Binder notebook: a nanobody against a CRM domain-containing protein

The target is a CRM domain-containing protein from Thermoprotei.

Target sequence: MSSEKEFRRKLERRDVNRIMSTEKAVIRIGVKGLTEGLLNEIKRQLNARGVIKIRVLKSVREKITEEDLKEFLRKINARIISRRGYVYLVAKT
Starting nanobody sequence, numbered sequentially from its first residue: QVQLQESGGGLVAAGGSLRLSCAASGNTSDISTMGWYRQAPGKERELVASITILDLTNYADSVKGRFTISRDNAKNTVYLAMASLKPEDTAVYYCAAVANKDYVFLRPKEEEYDYWGQGTQVTVSS

Modelled complex:
């Protein structure tokens, strides 16, 4: 139990840099905002992949702060582990 | 249509507390965000706090730590608990709602709120 939390906390920086620079976002946050449907899809993708990229689309960037996203993700026990601009790497807590 | 009714305003001494309520009635199922705005004489109306149907909350910097927005589990009533009130908090307080279940943002623009209450006066005496 605690060793899984330690592993998640210590995701290697080289893996984070590679994922952030090369892979496409799995989830996009767009004009509908922070809906229950979006939260359920994020949960599903995290269960399948362990870690995912989330992109906040340009049209809504001024409407969603990082703190808003953090609170939203806490509803499903997820957290932001890295950010590059408006792309967020998210993992289970 | 949605109708919003504020209550709980009044006169209170500086340092005191008030709790505002906003009851929503009518076709409330599409409400996605509710907010409290206030307008003091001679000033622009400003956001005080907002809350989504997922209970995400936002506060103006001027009220953080003093005010708390919450909602009933039935999701038809929103509250604003105001503590450590200052004369600067004197204003008419308005409840507002976004009625679009496919548009859920914590920070809607003021013009994106579909329904507004008539307002309740809060006066904080020095």
């Amino acid at each position: 139990m605690s060793s899984e939390k330690e592993f998640r906390r210590k995701l290697e920086r080289r893996d984070v840099n590679r994922i952030m620079s090369t892979e496409k976002a799995v989830i996009r946050i767009g004009v509908k905002g922070l809906t229950e449907g979006l939260l359920n899809e994020i949960k599903r993708q995290l269960n399948a992949r362990g870690v995912i990229k989330i992109r906040v689309l340009k049209s809504v960037r001024e409407k969603i702060t990082e703190e808003d996203l953090k609170e939203f993700l806490r509803k499903i026990n997820a957290r932001i582990i890295s950010r590059r601009g408006y792309v967020y790497l998210v993992a289970k807590t | 249509q949605v109708q919003l009714q504020e209550s709980g305003g009044g006169l209170v001494a500086a340092g005191g507390s008030l709790r505002l309520s906003c009851a929503a009635s009518g076709n409330t199922s599409d409400i996605s965000t509710m907010g409290w705005y206030r307008q003091a004489p001679g000033k622009e109306r400003e956001l005080v706090a907002s809350i989504t149907i997922l209970d995400l909350t936002n506060y103006a910097d001027s009220v953080k730590g003093r005010f708390t927005i919450s909602r009933d589990n039935a999701k038809n009533t929103v509250y604003l608990a105001m503590a450590s009130l200052k004369p600067e908090d004197t204003a008419v307080y308005y409840c507002a709602a976004v009625a679009n279940k496919d548009y859920v943002f914590l920070r809607p623009k003021e013009e994106e709120y579909d329904y507004w209450g008539q307002g309740t006066q809060v006066t904080v005496s020095s």

Every structure and every binding outcome below is computed, with the binding labels resting on how well predicted interfaces score; nothing here is measured.

D102G on the binder: predicted binding is far down vs. the baseline, which here is the starting design. Asp102 sits in the third CDR loop and packs against the target's Lys32, a loop residue. Glycine removes the whole side chain, and the model no longer settles on a reliable placement for the binder, so there are no new contacts to read. A likely reason is the loss of a negative charge beside a positively charged lysine. The baseline keeps Asp102.

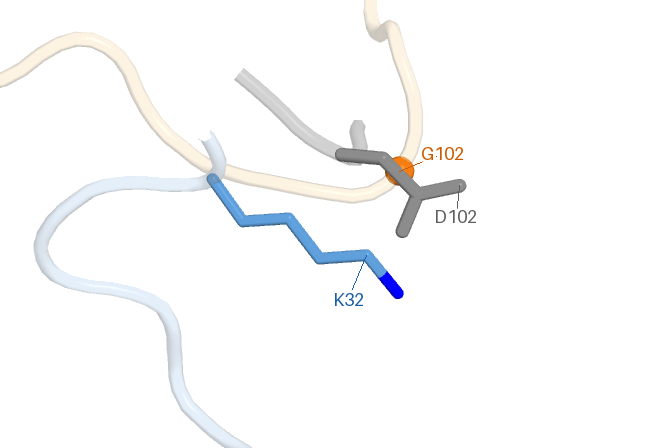
D102G laid onto the earlier design's pose, with the old side chain in gray, the new residue in orange and the target's Lys32 in blue. The close-ups each come from a single predicted structure, whose polar contacts are dashed; the description keeps to bonds found in a majority of the models.

If R107S is engineered into this binder, the target is predicted to find it an essentially unchanged partner. In the baseline, Arg107 of the third CDR loop packs on the target's Thr65 and forms a salt bridge with Asp68. Serine is short and uncharged, so that salt bridge goes. The mutant is modelled in a different position on the target, where the backbone of Ser107 hydrogen-bonds to the target's Arg9. The level result therefore comes from a different arrangement, and does not show that serine replaces arginine in the original one. The starting design stays the baseline.

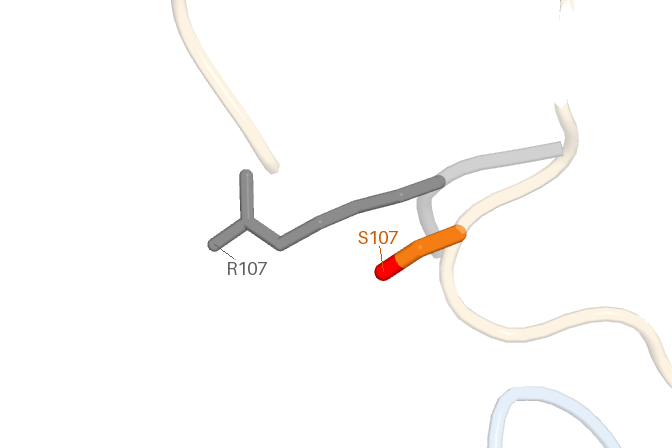
R107S, with the old binder laid onto the new pose; no target residue lies close enough to be drawn.

Logged L106R. Predicted affinity for the target: much worsened. Leu106, also in the third CDR loop, packs on the target's Asp68, a helix residue. Arginine puts a long, positively charged chain where a greasy one was. Opposite charge to Asp68 might look helpful on paper, yet the model finds no dependable pose. The inference is that this position values a hydrophobic side chain more than a possible charge pair. Leu106 stays in the baseline.

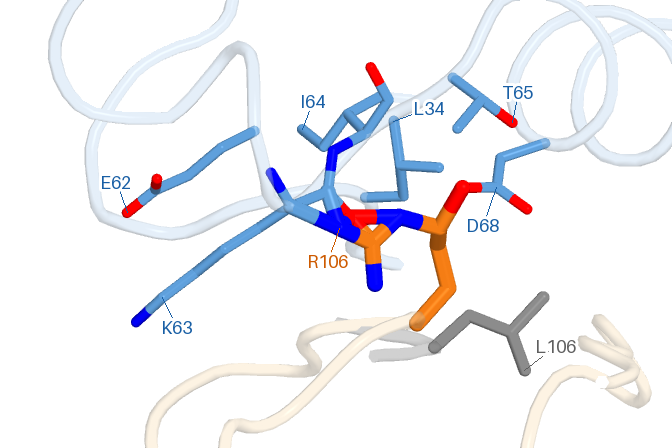
L106R beside the target's Leu34, Glu62, Lys63, Ile64, Thr65 and Asp68.

Entry V104Y — predicted effect: strongly unfavorable for binding. Val104 does two jobs in the baseline: its backbone hydrogen-bonds with the backbones of the target's Lys32 and Leu34, and its side chain packs on Leu34 and Thr35. Tyrosine is much larger and carries a polar hydroxyl. The prediction gives no trustworthy placement for this mutant, so the fate of those contacts cannot be read directly. Too much bulk against Leu34 and Thr35 is a plausible cause. The substitution is not carried forward.

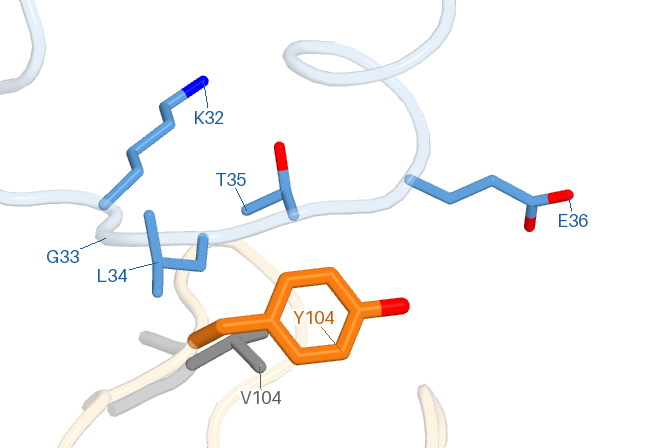
V104Y laid onto the earlier design's pose, near the target's Lys32, Gly33, Leu34, Thr35 and Glu36.

With R107T in place, the binder is predicted to match the baseline, still the starting design. Threonine, like serine, is small, polar and uncharged, and it gives up arginine's salt bridge with the target's Asp68. The modelled binder again sits differently on the target, and the backbone of Thr107 hydrogen-bonds with Arg9, including that residue's own backbone. Polar character seems tolerable here, but only by way of a changed pose, so the result says little about threonine in the original site. Arg107 remains in the baseline.

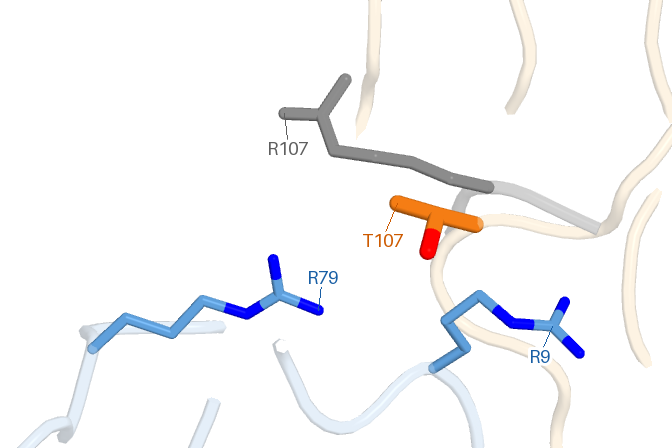
R107T, with the old binder laid onto the new pose, near the target's Arg9 and Arg79.

The interaction between the target and the D102Y variant is predicted to suffer badly. Asp102 packs on the target's Lys32; tyrosine replaces its small, negatively charged side chain with a large aromatic one that is neutral. As with D102G, the model does not commit to a pose. Glycine and tyrosine differ greatly in size but share the absence of a negative charge, which makes the charge opposite Lys32 the simplest inferred reason for both results. The baseline is unchanged.

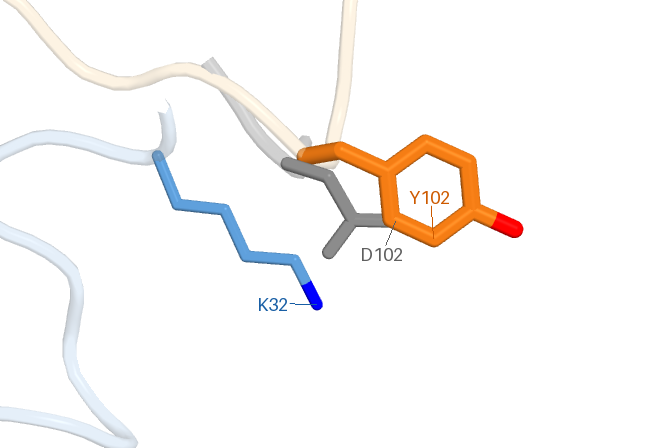
D102Y at the target's Lys32.

F105L on the binder: predicted binding is down vs. the baseline, a plain loss though not among the most severe. Phe105 has the broadest set of contacts in the third CDR loop, packing on the target's Val31, Lys32, Gly33, Val60, Lys63 and Ile64. Leucine is still hydrophobic, but it is smaller and has no aromatic ring. The mutant has no reliable modelled pose, so which contacts survive is unknown. The likely reason is that leucine fills this broad patch less completely. Phe105 is retained.

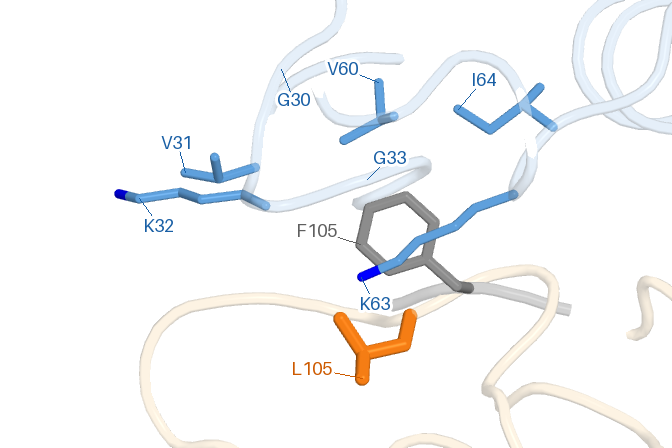
F105L laid onto the earlier design's pose, among the target's Gly30, Val31, Lys32, Gly33, Val60, Lys63 and Ile64.

If L56I is engineered into this binder, the target is predicted to find it about the same partner as before. Leu56 belongs to the second CDR loop and packs on the target's Glu71, Phe72 and Lys75, all on a helix. Isoleucine has the same size and greasy character, with its branch moved closer to the backbone. The modelled pose shifts, however, and Ile56 packs instead on the target's Ile81 and Ser82. Because the binder is placed elsewhere, this is not a clean comparison of the two side chains at one site. The starting design remains the baseline.

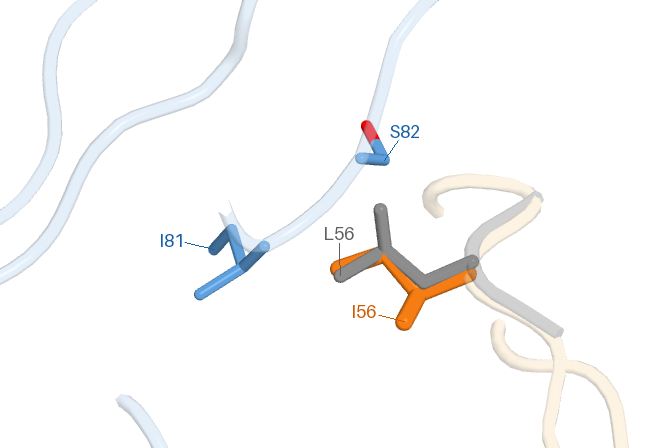
L56I, with the old binder laid onto the new pose, near the target's Ile81 and Ser82.

Logged L106E. Predicted affinity for the target: much worsened. Leu106 packs on the target's Asp68, and glutamate brings a negative charge towards that negative residue. No firm pose emerges. Repulsion may contribute, but L106R carries the opposite charge and fares just as poorly in broad terms. The reason that fits both is the replacement of a hydrophobic side chain by a charged one. Leucine stays.

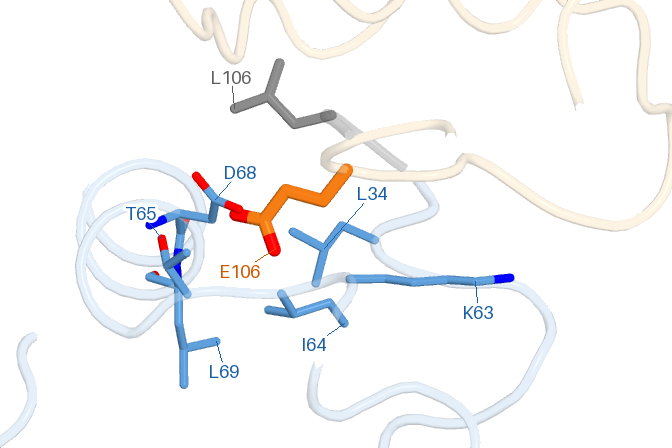
L106E laid onto the earlier design's pose, near the target's Leu34, Lys63, Ile64, Thr65, Asp68 and Leu69.

Entry V104S — predicted effect: strongly unfavorable for binding. Serine is small enough to avoid the bulk of tyrosine, but it is polar and offers little greasy surface to the target's Leu34 and Thr35. The model again reaches no settled placement, so it is unclear whether the backbone hydrogen bonds with Lys32 and Leu34 persist. Taken with V104Y, the result suggests that the position needs a side chain both compact and hydrophobic. Val104 remains in the baseline.

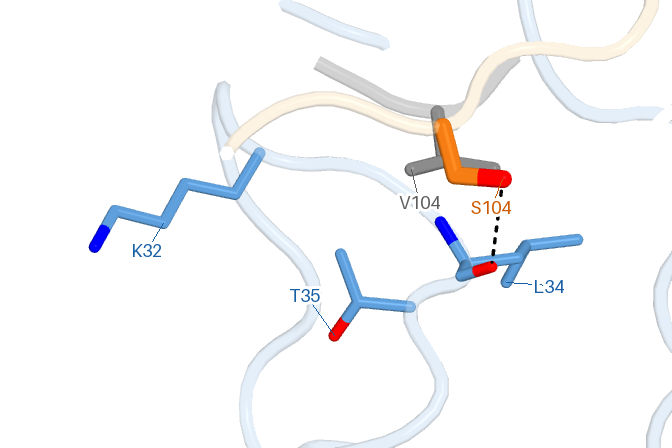
V104S near the target's Lys32, Leu34 and Thr35.

With Y103R in place, the binder is predicted to outperform the baseline. Tyr103, in the third CDR loop, hydrogen-bonds to the target's Lys63. Arginine loses that bond and leaves two positive charges close together, which would ordinarily be unhelpful. Elsewhere, the binder's Leu54 gains packing on the target's Thr35. That is a modest addition, and the contacts do not really explain the gain. Y103R is carried forward, and the design containing it becomes the new baseline.

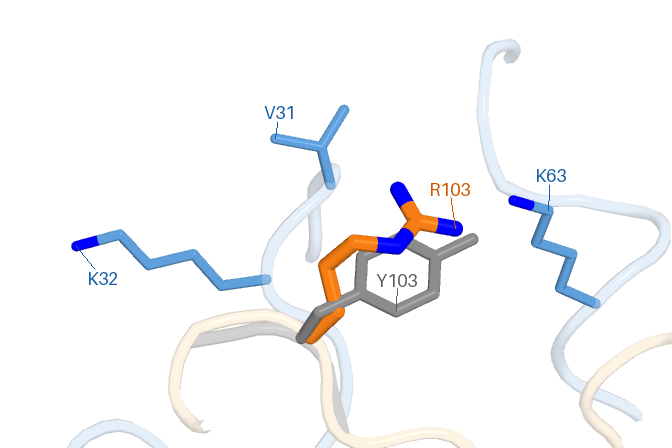
Y103R near the target's Val31, Lys32 and Lys63.

The interaction between the target and the M34V variant, built on the Y103R design, is predicted to benefit. Residue 34 lies in the first CDR loop and has no steady contact with the target, either as methionine or as valine. Valine is shorter and branched, but still hydrophobic. The one noted change is a loss: the binder's Arg107 no longer packs on the target's Asp68, though their salt bridge remains. Any benefit is presumably indirect, and the contacts do not show its route. The baseline now carries Y103R + M34V.

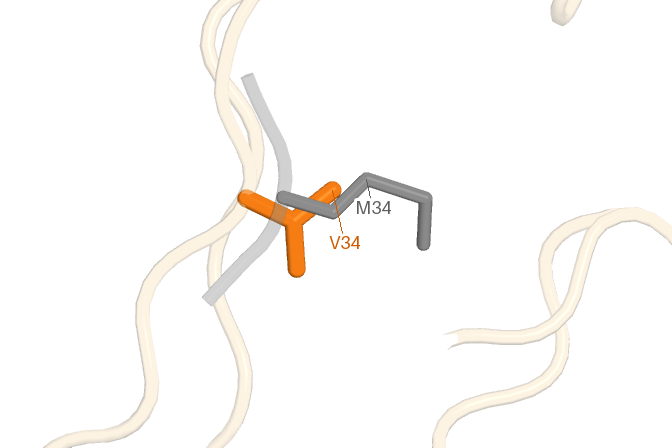
M34V in the binder's first CDR loop, with no target residue close enough to be drawn.

T33V on the binder: predicted binding is up vs. the baseline. Thr33 neighbours residue 34 in the first CDR loop and likewise has no steady target contact before or after the substitution. Valine is close to threonine in size, but swaps a polar hydroxyl for a greasy methyl group. At the interface, Arg107 stops packing on the target's Thr65, and the binder's Glu112 loses its salt bridge with Lys63. Those losses do not account for an improvement, so its cause stays open. T33V is kept, giving a baseline with Y103R + M34V + T33V.

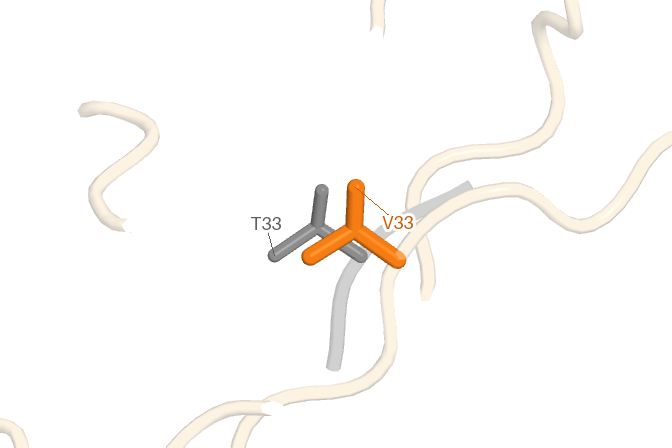
T33V in the binder's first CDR loop, with no target residue close enough to be drawn.

If V104K is engineered into this binder, the target is predicted to find it a much looser partner. In the new baseline, Val104 still shares backbone hydrogen bonds with the target's Lys32 and Leu34 and packs on Leu34 and Thr35. Lysine is long and positively charged, and the model loses any dependable pose. Tyrosine, serine and lysine each lack valine's combination of small size and hydrophobic character, which is the most economical inference for all three. The baseline keeps valine.

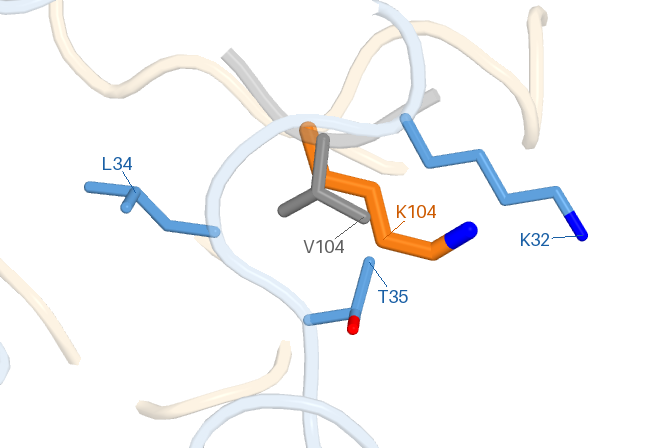
V104K near the target's Lys32, Leu34 and Thr35.

Logged L56I, now on the improved baseline. Predicted affinity for the target: maintained, with no clear difference. Here Leu56 packs on the target's Leu34, Glu71 and Phe72. Isoleucine keeps Glu71 and Phe72, gives up Leu34 and picks up Lys75. This comparison is more informative than the earlier one, because the side chain stays in the same neighbourhood. Similar size and hydrophobicity probably explain the even result. With no gain predicted, Leu56 stays.

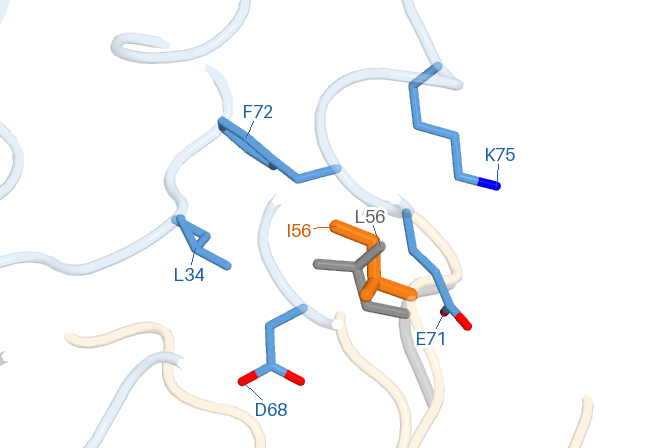
L56I near the target's Leu34, Asp68, Glu71, Phe72 and Lys75.

Entry R107L — predicted effect: strongly unfavorable for binding. In this baseline, Arg107 makes a salt bridge with the target's Asp68. Leucine has reasonable bulk but neither charge nor polarity, so it cannot make that pairing, and no convincing pose is found. Serine and threonine also lack the charge, yet they hold level in the starting background by adopting other poses. One cautious reading is that a greasy side chain suits this position worse than a polar one, although the backgrounds differ. Arg107 remains.

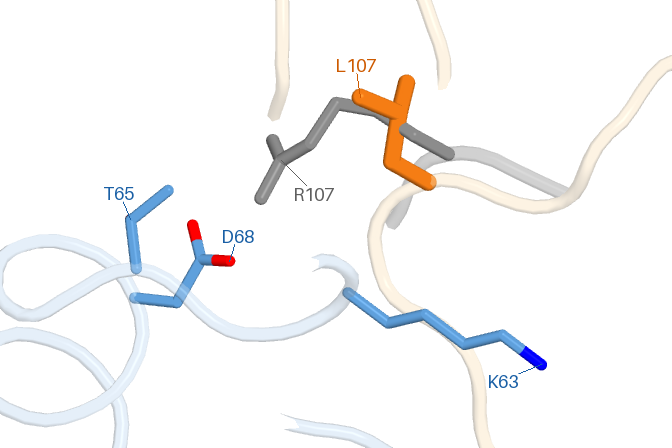
R107L laid onto the earlier design's pose, near the target's Lys63, Thr65 and Asp68.

With L56W in place, the binder is predicted to underperform the baseline by a wide margin. Tryptophan still packs on the target's Leu34 and Glu71 and adds Asp68, but it loses Phe72. Elsewhere, the binder's Glu112 regains a salt bridge with Lys63, while Leu106 no longer packs on Asp68. The contact changes are mixed and do not by themselves explain so large a drop. Tryptophan's size is a possible cause, since isoleucine, close to leucine in bulk, holds level. The substitution is dropped.

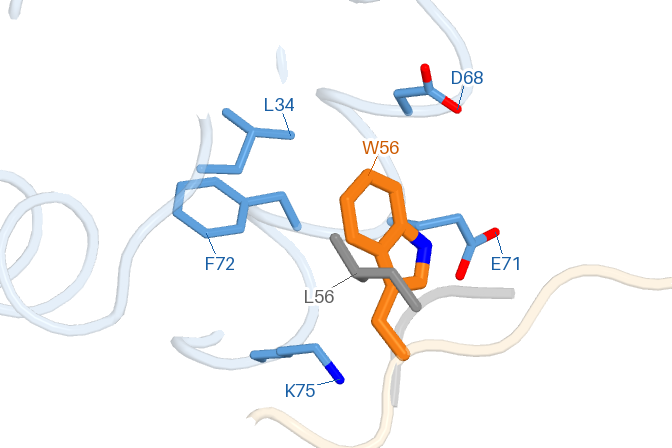
L56W near the target's Leu34, Asp68, Glu71, Phe72 and Lys75.

The best design overall is therefore the starting nanobody with Y103R + M34V + T33V, predicted to bind far better than the start.

Final nanobody sequence: QVQLQESGGGLVAAGGSLRLSCAASGNTSDISVVGWYRQAPGKERELVASITILDLTNYADSVKGRFTISRDNAKNTVYLAMASLKPEDTAVYYCAAVANKDRVFLRPKEEEYDYWGQGTQVTVSS

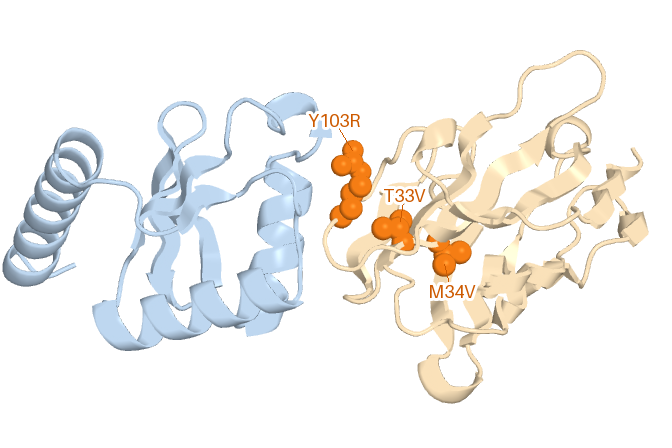
The whole final complex, with the target in pale blue, the binder in pale orange and the side chains that differ from the start as orange spheres.

For this target, the predictions favor a third CDR loop that lays compact and greasy side chains against the Lys32 to Thr35 loop and the neighbouring helix. Position 104 wants a small hydrophobic residue such as valine; bulky aromatic, small polar and charged replacements all fare badly. Position 105 favors phenylalanine over leucine, and position 106 favors leucine over either charge. At position 102, the negative charge of aspartate suits the target's Lys32, with which it forms a salt bridge in the final model.

Arginine at 107 pairs with the target's Asp68. Serine and threonine are tolerated only in shifted poses, and leucine is best avoided. In the second CDR loop, position 56 accepts leucine or isoleucine near the target's Glu71 and Phe72, but not tryptophan. Arginine at 103 and valines at 33 and 34 are each favored in the background where they are tried, for reasons the contacts leave unclear. They are worth keeping as predictions, without turning them into a general rule about placing positive charge near Lys63 or valine in the first CDR loop.